Designing an antibody Fv against a Micrococcales response regulator

Our target is a response regulator transcription factor from Micrococcales.

The target sequence is: MARSRFRWAQALLGAGDRNAAEIEAAQALEEAEAMGAAPLAEAVRALGRRGRLDLPGVRRSTTAVLTEREEEVLLLVAQGLTNRQIGERLFISGKTVSVHVSNVLAKLGASGRAEAVSLAHQRGLLEV

The starting Fv, with its heavy chain (HC) and light chain (LC) each numbered sequentially, is: VH: QVQLVQSGAEVKKTGSSVKVSCKASGYNINSRAMHWVRQAPGQALEWMGHFRPFLDIAKYNDKFKGRVTLTVDRSMSTAYMELSSLRSEDTAMYYCKTKIFHDDYWGQGTMVTVSS VL: DIVMTQSPDSLAVSLGERATINCKSSQSLYDSIDKVNDLTWYQQKPGQPPKLLIYWASRRASGVPDRFSGSGSGTDFTLTISSLQAEDVAVYYCQNSLTEPYTFGQGTKVEIK

Predicted complex (target, then binder):
């Protein structure tokens, strides 16, 4: 139940149905906590923070706002480009790209490029 | 092949609202901010605000804050600008625009005429 | 808000001659991360949306003829048309692209003398 609700909340959020995603995530969190499934509960909380969902008992974090350049850089990271390739596309140095990537990771609360890419997929940034 | 196509001209009375649409094609509307710019006849360009779909956030020029609402319907690939409590000085051409890398793309404009 | 002031308000120039438009911002437009000046120039002809000419104060947009050049930094910027052509008759706008609100100058109308 809790794991299925979590996956459904992810799908709803990716489809842009934030209200439905919030309902399902709140239920998934409650069920995961009731059964002592700490890893799942944290996964649901992380989804709530990334999706800006208002979940019961979850402290709201101040979400830093990506700049338009940072969103552009995230898009290119998600396409698998290296910092050098991104710099060539945007007419900026690879060092400057590294600063933008670092700021993106910090603002998203992502542990690395892989998690940042996962968030980009969940928000529909990579849809053609 | 990126294209922004706006809804048709509007004639409105003072005190009413207008909602202009901007349908995007040729790129993922979620990947870029959509900006709105207006121009009264014979006047300068005026930035109204932008909507950033990734973060689901709008930013407004304070001149318009409280009267402007910017949204995006992701399933329809369409951005909307709603201006409420219309005044005669809101008579203007309204443009949507986006930037993809170093290229600008503008809608064709929507003339909104406000009369008493 | 960053105030953008253009001069002159209008300019009449003979075909083939140089046109010079100045733009001054009330605050520096230097972006210390990208190390560029976030000043944009637009051309607008009657009945048309604006067309991007110059970004980062000095970089020509795709398809813009090389008679258009931008220069300047910080708070003082210049758009130059080295040899005015008939199709260059338009209104030209500078824009702050550094921070919201992304304000425009009042515009400079360029005409054939």
């Amino acid at each position: 139940m809790a794991r299925s609700r979590f996956r459904w909340a992810q799908a709803l959020l990716g489809a842009g149905d934030r209200n439905a995603a919030e309902i399902e995530a709140a239920q998934a969190l409650e069920e995961a906590e009731a059964m002592g499934a700490a890893p799942l509960a944290e996964a649901v909380r992380a989804l709530g923070r990334r999706g800006r969902l208002d979940l019961p008992g979850v402290r709201r974090s101040t979400t830093a706002v990506l700049t338009e350049r940072e969103e552009e850089v995230l898009l290119l990271v998600a396409q698998g480009l290296t910092n050098r390739q991104i710099g060539e596309r945007l007419f900026i140095s690879g060092k400057t790209v590294s600063v933008h990537v670092s700021n993106v990771l910090a603002k998203l609360g992502a542990s690395g490029r892989a998690e940042a890419v996962s968030l980009a997929h969940q928000r529909g940034l990579l849809e053609v | 092949q990126v294209q922004l196509v706006q809804s048709g001209a509007e004639v409105k009375k003072t005190g009413s609202s207008v909602k202009v649409s901007c349908k995007a094609s040729g790129y993922n509307i979620n990947s870029r901010a959509m900006h709105w710019v207006r121009q009264a006849p014979g006047q300068a360009l005026e930035w109204m605000g932008h909507f950033r779909p990734f973060l689901d956030i709008a930013k407004y020029n304070d001149k318009f804050k409280g009267r402007v609402t910017l949204t995006v319907d992701r399933s329809m690939s369409t951005a909307y600008m709603e201006l409420s409590s219309l005044r005669s000085e809101d008579t203007a051409m309204y443009y949507c625009k986006t930037k993809i890398f170093h290229d600008d793309y503008w809608g064709q404009g929507t003339m909104v005429t406000v009369s008493s | 808000d960053i105030v953008m002031t253009q001069s002159p308000d209008s300019l009449a120039v003979s075909l083939g001659e140089r046109a010079t438009i100045n733009c001054k911002s009330s605050q520096s437009l230097y972006d210390s991360i990208d190390k560029v000046n976030d000043l944009t120039w637009y051309q607008q002809k009657p009945g048309q949306p604006p067309k991007l000419l110059i970004y980062w104060a000095s970089r020509r947009a795709s398809g813009v003829p090389d008679r258009f050049s931008g220069s300047g930094s910080g708070t003082d910027f210049t758009l130059t048309i080295s040899s005015l052509q008939a199709e260059d008759v338009a209104v030209y706008y500078c824009q702050n692209s550094l921070t919201e609100p992304y304000t425009f100058g009042q515009g400079t109308k360029v005409e054939i003398k």

Every structure and outcome here comes from computed predictions, not from measurements of binding.

We begin with LC R59M, which leaves predicted binding about the same. This CDR-L2 arginine rests against the target's F91, whereas the methionine finds no lasting partner. That contact appears to be dispensable, and the starting design remains our template, the best design so far.

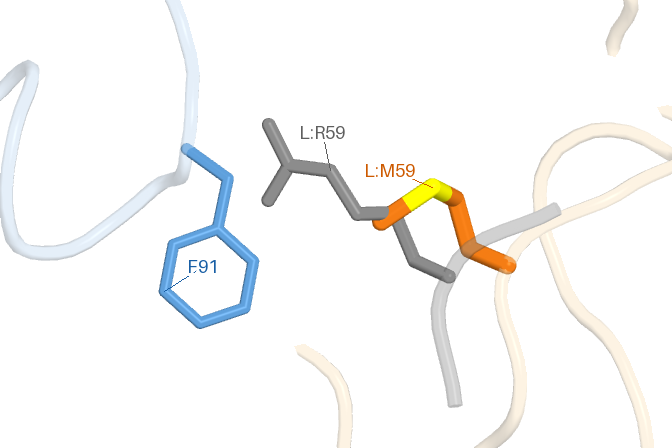
LC R59M beside target F91, with the old side chain in gray, the new one in orange and the target's residues in blue. Throughout, dashed lines are the polar contacts of just the one model drawn; the text goes by what most predictions agree on, which may be fewer bonds.

HC H102F, in CDR-H3, is expected to be a stronger binder. The histidine hydrogen-bonds to the backbone of target L90 and lies against F91. Phenylalanine gives up the bond and packs against both residues, so a nonpolar ring probably suits this hydrophobic patch. Elsewhere, a close approach between the positive charges of HC K99 and target R69 disappears, which may also help, although some LC packing is lost. This variant becomes the template.

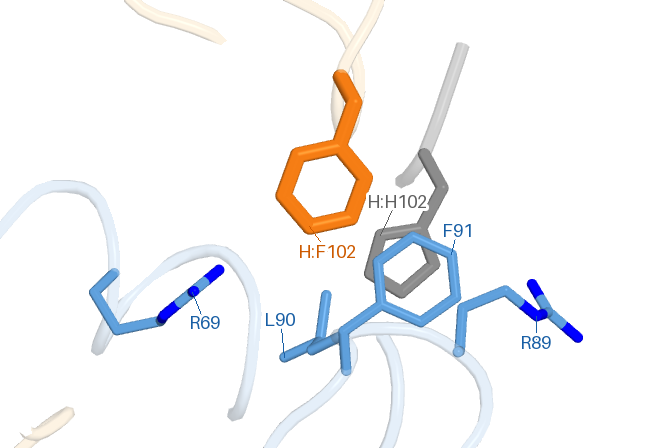
HC H102F with target R69, R89, L90 and F91.

Moving to CDR-H2, HC L55Q gives a better predicted binder. Leucine simply sits against target V65 and L66. Glutamine keeps that packing, reaches target E71, and hydrogen-bonds to both E71 and the L66 backbone. Its amide plausibly satisfies polar groups that leucine cannot, though the binding pose also shifts, so the gain may not be entirely local. We carry the glutamine forward.

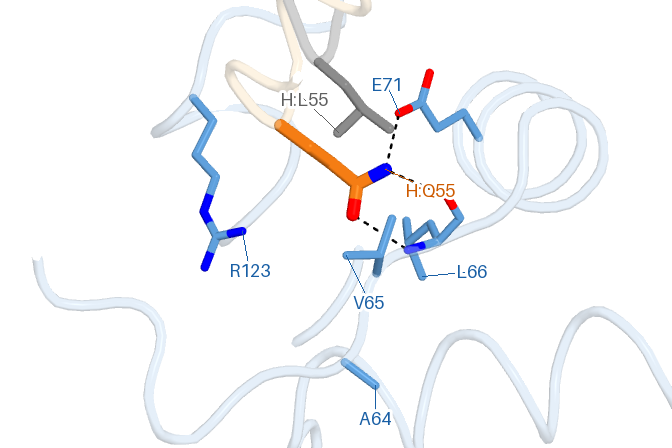
HC L55Q with target A64, V65, L66, E71 and R123.

With HC D103A, predicted binding is essentially unchanged. Neither aspartate nor alanine makes a consistent contact with the target from this CDR-H3 position. The pose moves, but removing the negative charge brings no evident benefit, and the template keeps its aspartate.

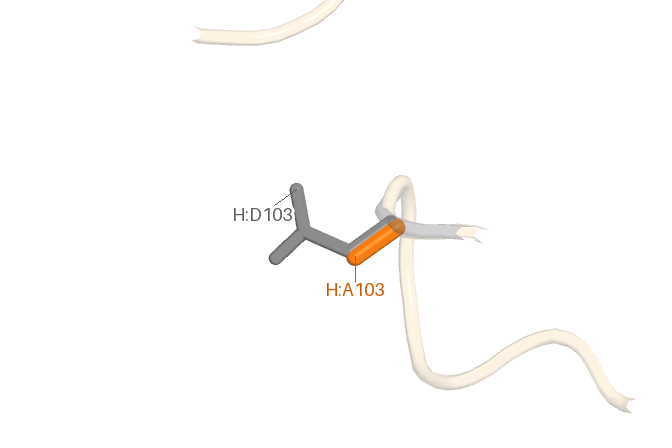
HC D103A, with no target residue near enough to be drawn.

The variant HC I57L is expected to bind about as well as the template. Either isomer lets this CDR-H2 position lean on target V65, which suggests that the contact is insensitive to where the side chain branches. We keep the isoleucine.

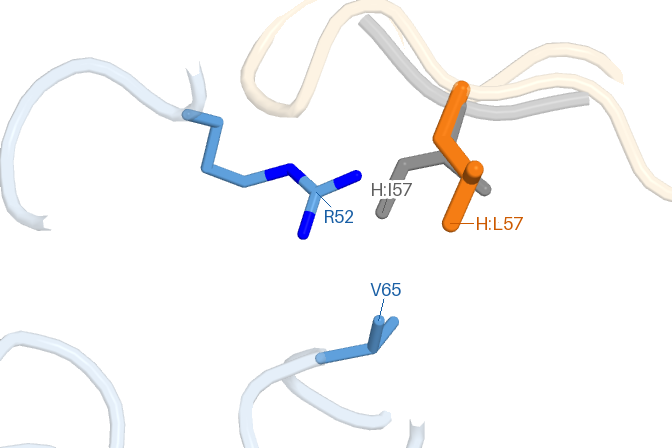
HC I57L with the target's R52 and V65, the old binder superimposed on the new pose.

HC F51D also makes little difference to predicted binding. Exchanging an aromatic ring for a carboxylate is chemically drastic, but neither residue at this CDR-H2 position holds on to the target. That tells us little about whether the antibody's own fold would tolerate the change, and the template stays as it is.

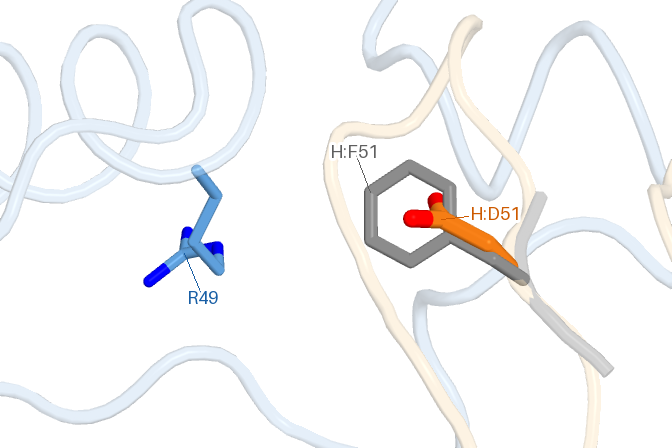
HC F51D with target R49.

HC Q55Y is a poorer predicted binder. Tyrosine preserves the packing against target V65 and L66 and the hydrogen bond to the L66 backbone. It even adds packing and a backbone bond at target A64, while HC F54 picks up contacts of its own. What goes missing is the glutamine's packing and hydrogen bond with target E71. That loss, or the bulk of the ring, may outweigh the additions, so the glutamine stays.

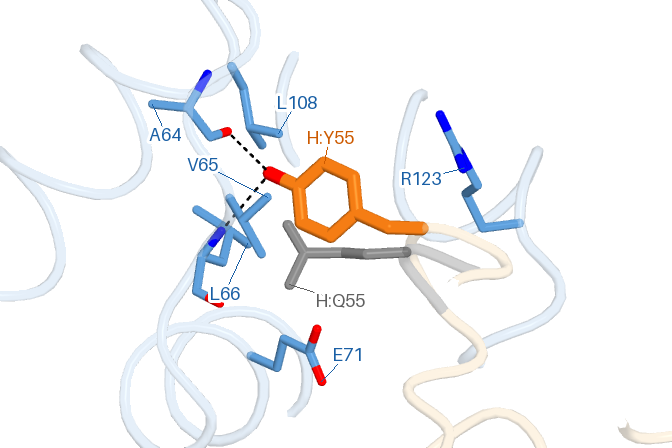
HC Q55Y with target A64, V65, L66, E71, L108 and R123.

In the same loop, HC R52Q is expected to be a stronger binder. The arginine forms a salt bridge with target E71 in the starting design, but in the current template it only bonds to the L66 backbone and lies along T67 and E68. Glutamine retains the backbone bond, packs against E71 and hydrogen-bonds to it, while HC H35 gains packing on target E68. A reasonable reading is that this position benefits from engaging L66 and E71 together. This is our new template.

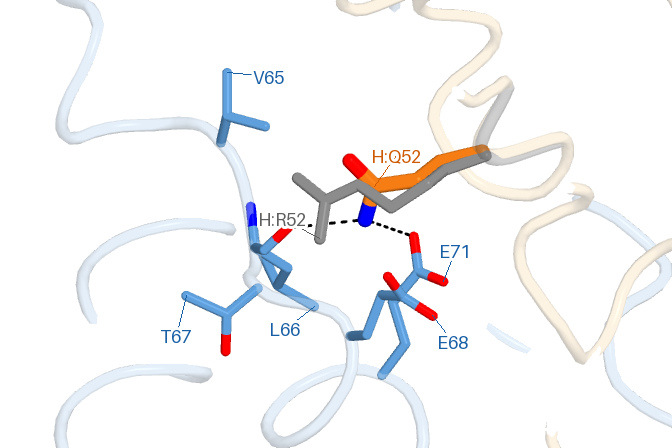
HC R52Q with target V65, L66, T67, E68 and E71, the old binder superimposed on the new pose.

From there, HC Q52G gives a poorer predicted binder. With no side chain, glycine loses the hydrogen bonds to target L66 and E71 and only grazes the glutamate. Its neighbors HC F54 and HC Q55 also let go of E71, and new contacts made by HC F54 apparently do not compensate. We retain HC Q52.

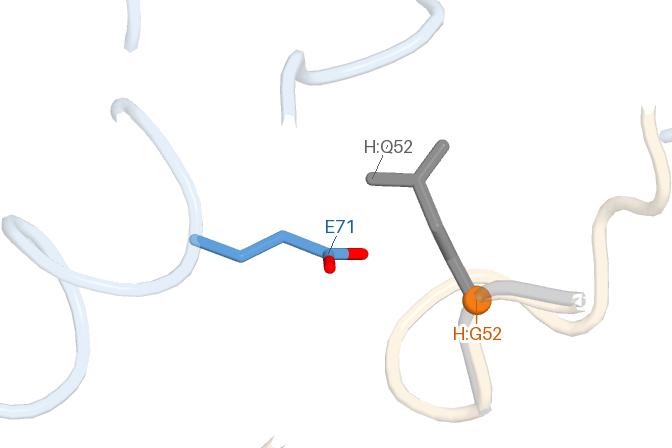
HC Q52G with target E71, the old binder superimposed on the new pose.

HC Q52E is expected to be a much weaker binder. Glutamate has nearly the shape of glutamine, but its carboxylate cannot donate a hydrogen bond, and it places a negative charge beside target E71. The glutamine's contacts vanish, along with a salt bridge from HC R32 to target E72 and the packing of HC H35 on target E68. Repulsion from this acidic stretch of helix is the likely cause, and the change is dropped.

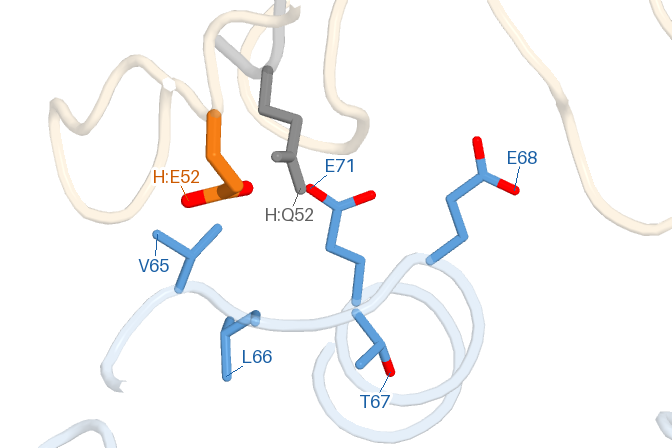
HC Q52E with target V65, L66, T67, E68 and E71.

For HC Q52K, predicted binding is on a par with the template. Lysine bonds to the backbone of target L66 and packs against E71, without a hydrogen bond or salt bridge to the carboxylate. Those shared contacts, a combination that arginine, glycine and glutamate all lack here, may therefore matter more than a direct bond to E71. The template keeps glutamine.

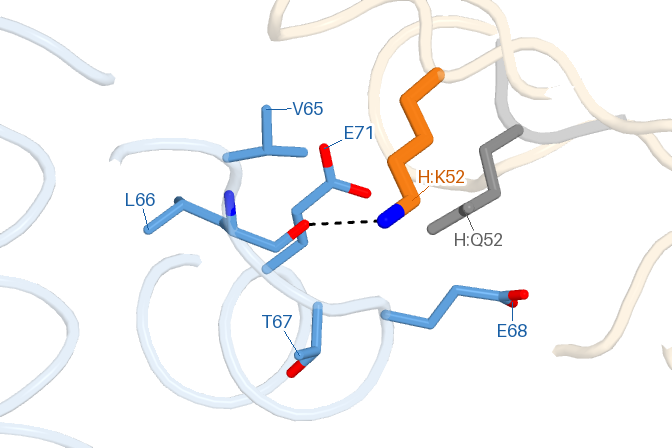
HC Q52K with target V65, L66, T67, E68 and E71.

HC D56Y is neither a better nor a poorer predicted binder. The aspartate in CDR-H2 has no persistent partner on the target, and the larger tyrosine finds none either. We leave the template alone.

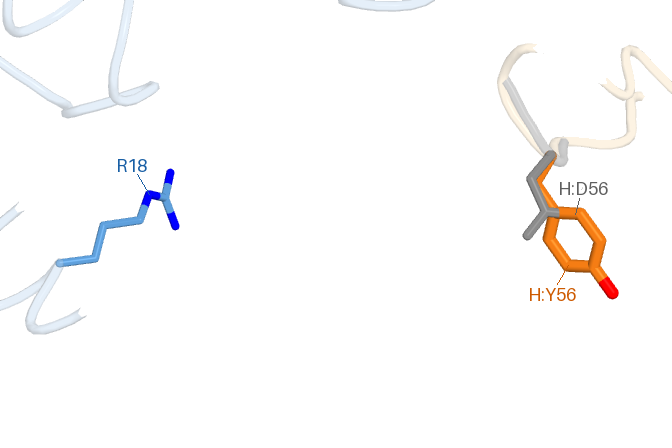
HC D56Y with target R18.

At the same position, HC D56A is again a comparable predicted binder. Unlike the aspartate, alanine touches target G16 and R18, and its backbone hydrogen-bonds to R18. The contacts do not explain why no gain follows, and the change is not carried forward.

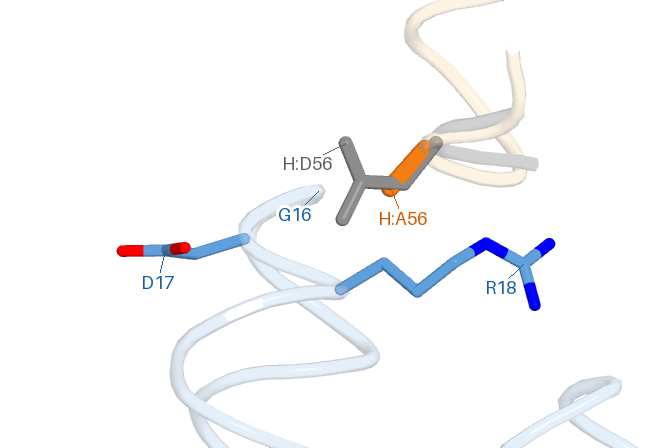
HC D56A with target G16, D17 and R18.

Combining HC Q55R/D56N with LC D34Q produces a far poorer predicted binder. In the template, HC Q55 packs on target V65 and L66 and bonds to E71 and the L66 backbone, while HC D56 has no regular contact. LC D34, in CDR-L1, forms a salt bridge with target R69, a hydrogen bond with H100 and packing with I92. The variant cannot be placed reliably on the target, so its contacts are unknown. Losing the salt bridge or crowding the HC Q55 site could be responsible, but we cannot single out any change, and none is kept.

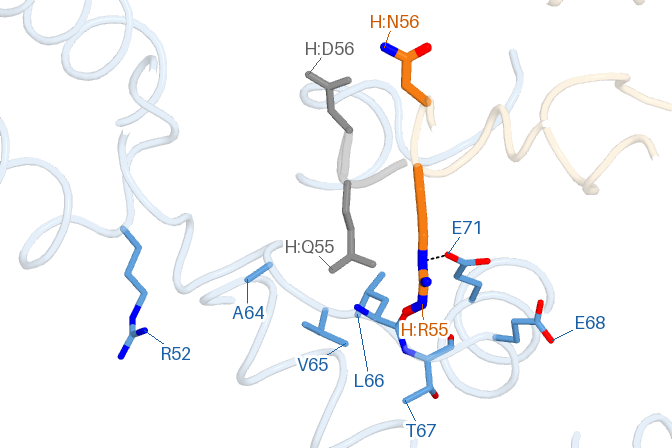
HC Q55R/D56N with the target's R52, A64 through E68, and E71.

The combination HC N30I/I57A/D103A is expected to be a stronger binder. In CDR-H1, HC N30 only brushes target G124, L125 and E127, whereas isoleucine settles against G124. HC A57 still reaches target V65 despite its smaller size, and HC A103, like the aspartate, makes no sustained contact. HC Q55 loses its hydrogen bond to target E71, so that bond seems dispensable here, perhaps because HC Q52 engages the glutamate. HC D103A alone is neutral on an earlier template, but nothing isolates the source of this gain. We adopt the changes together.

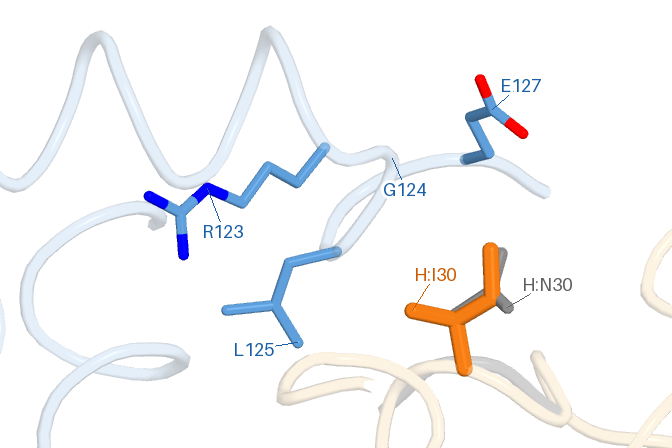
HC N30I with target R123, G124, L125 and E127.

The best design overall thus carries HC N30I/R52Q/L55Q/I57A/H102F/D103A with an unchanged LC. It is a far better predicted binder than the starting Fv, and its interface is modelled with confidence.

Its sequence is: VH: QVQLVQSGAEVKKTGSSVKVSCKASGYNIISRAMHWVRQAPGQALEWMGHFQPFQDAAKYNDKFKGRVTLTVDRSMSTAYMELSSLRSEDTAMYYCKTKIFFADYWGQGTMVTVSS VL: DIVMTQSPDSLAVSLGERATINCKSSQSLYDSIDKVNDLTWYQQKPGQPPKLLIYWASRRASGVPDRFSGSGSGTDFTLTISSLQAEDVAVYYCQNSLTEPYTFGQGTKVEIK

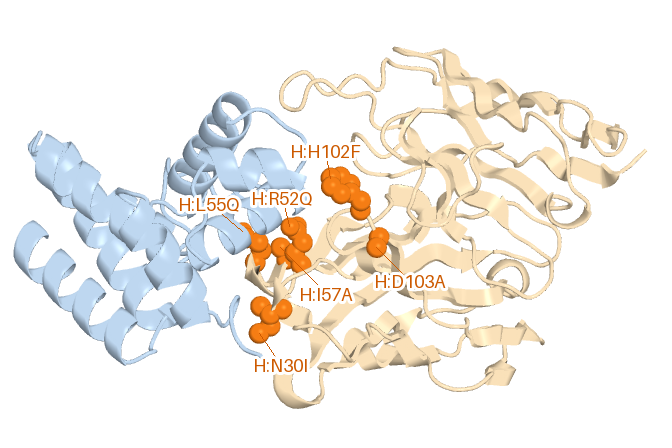
The whole final complex, with the target in pale blue, the binder in pale orange and side chains that differ from the start as orange spheres.

So what does this target want from a binder? Around its L66 backbone and E71, the predictions favor slender hydrogen-bond donors: glutamine or lysine at HC 52, and glutamine over leucine or tyrosine at HC 55, although that residue only packs in the final model. Against target L90 and F91, they favor phenylalanine over histidine at HC 102. Isoleucine at HC 30 and alanines at HC 57 and HC 103 are favored as a set.

The modelled interface also rests on residues never changed individually. HC F54 and HC F101 cover largely hydrophobic patches, HC N28 bonds to the backbone of the target's C-terminal loop, and HC R32, HC H35 and LC D34 meet target E72, E68 and R69, respectively. The predictions argue against glycine and especially glutamate at HC 52, against tyrosine at HC 55, and against combining HC Q55R/D56N with LC D34Q. They are largely indifferent to the single changes tried at HC 51, HC 56 and LC 59.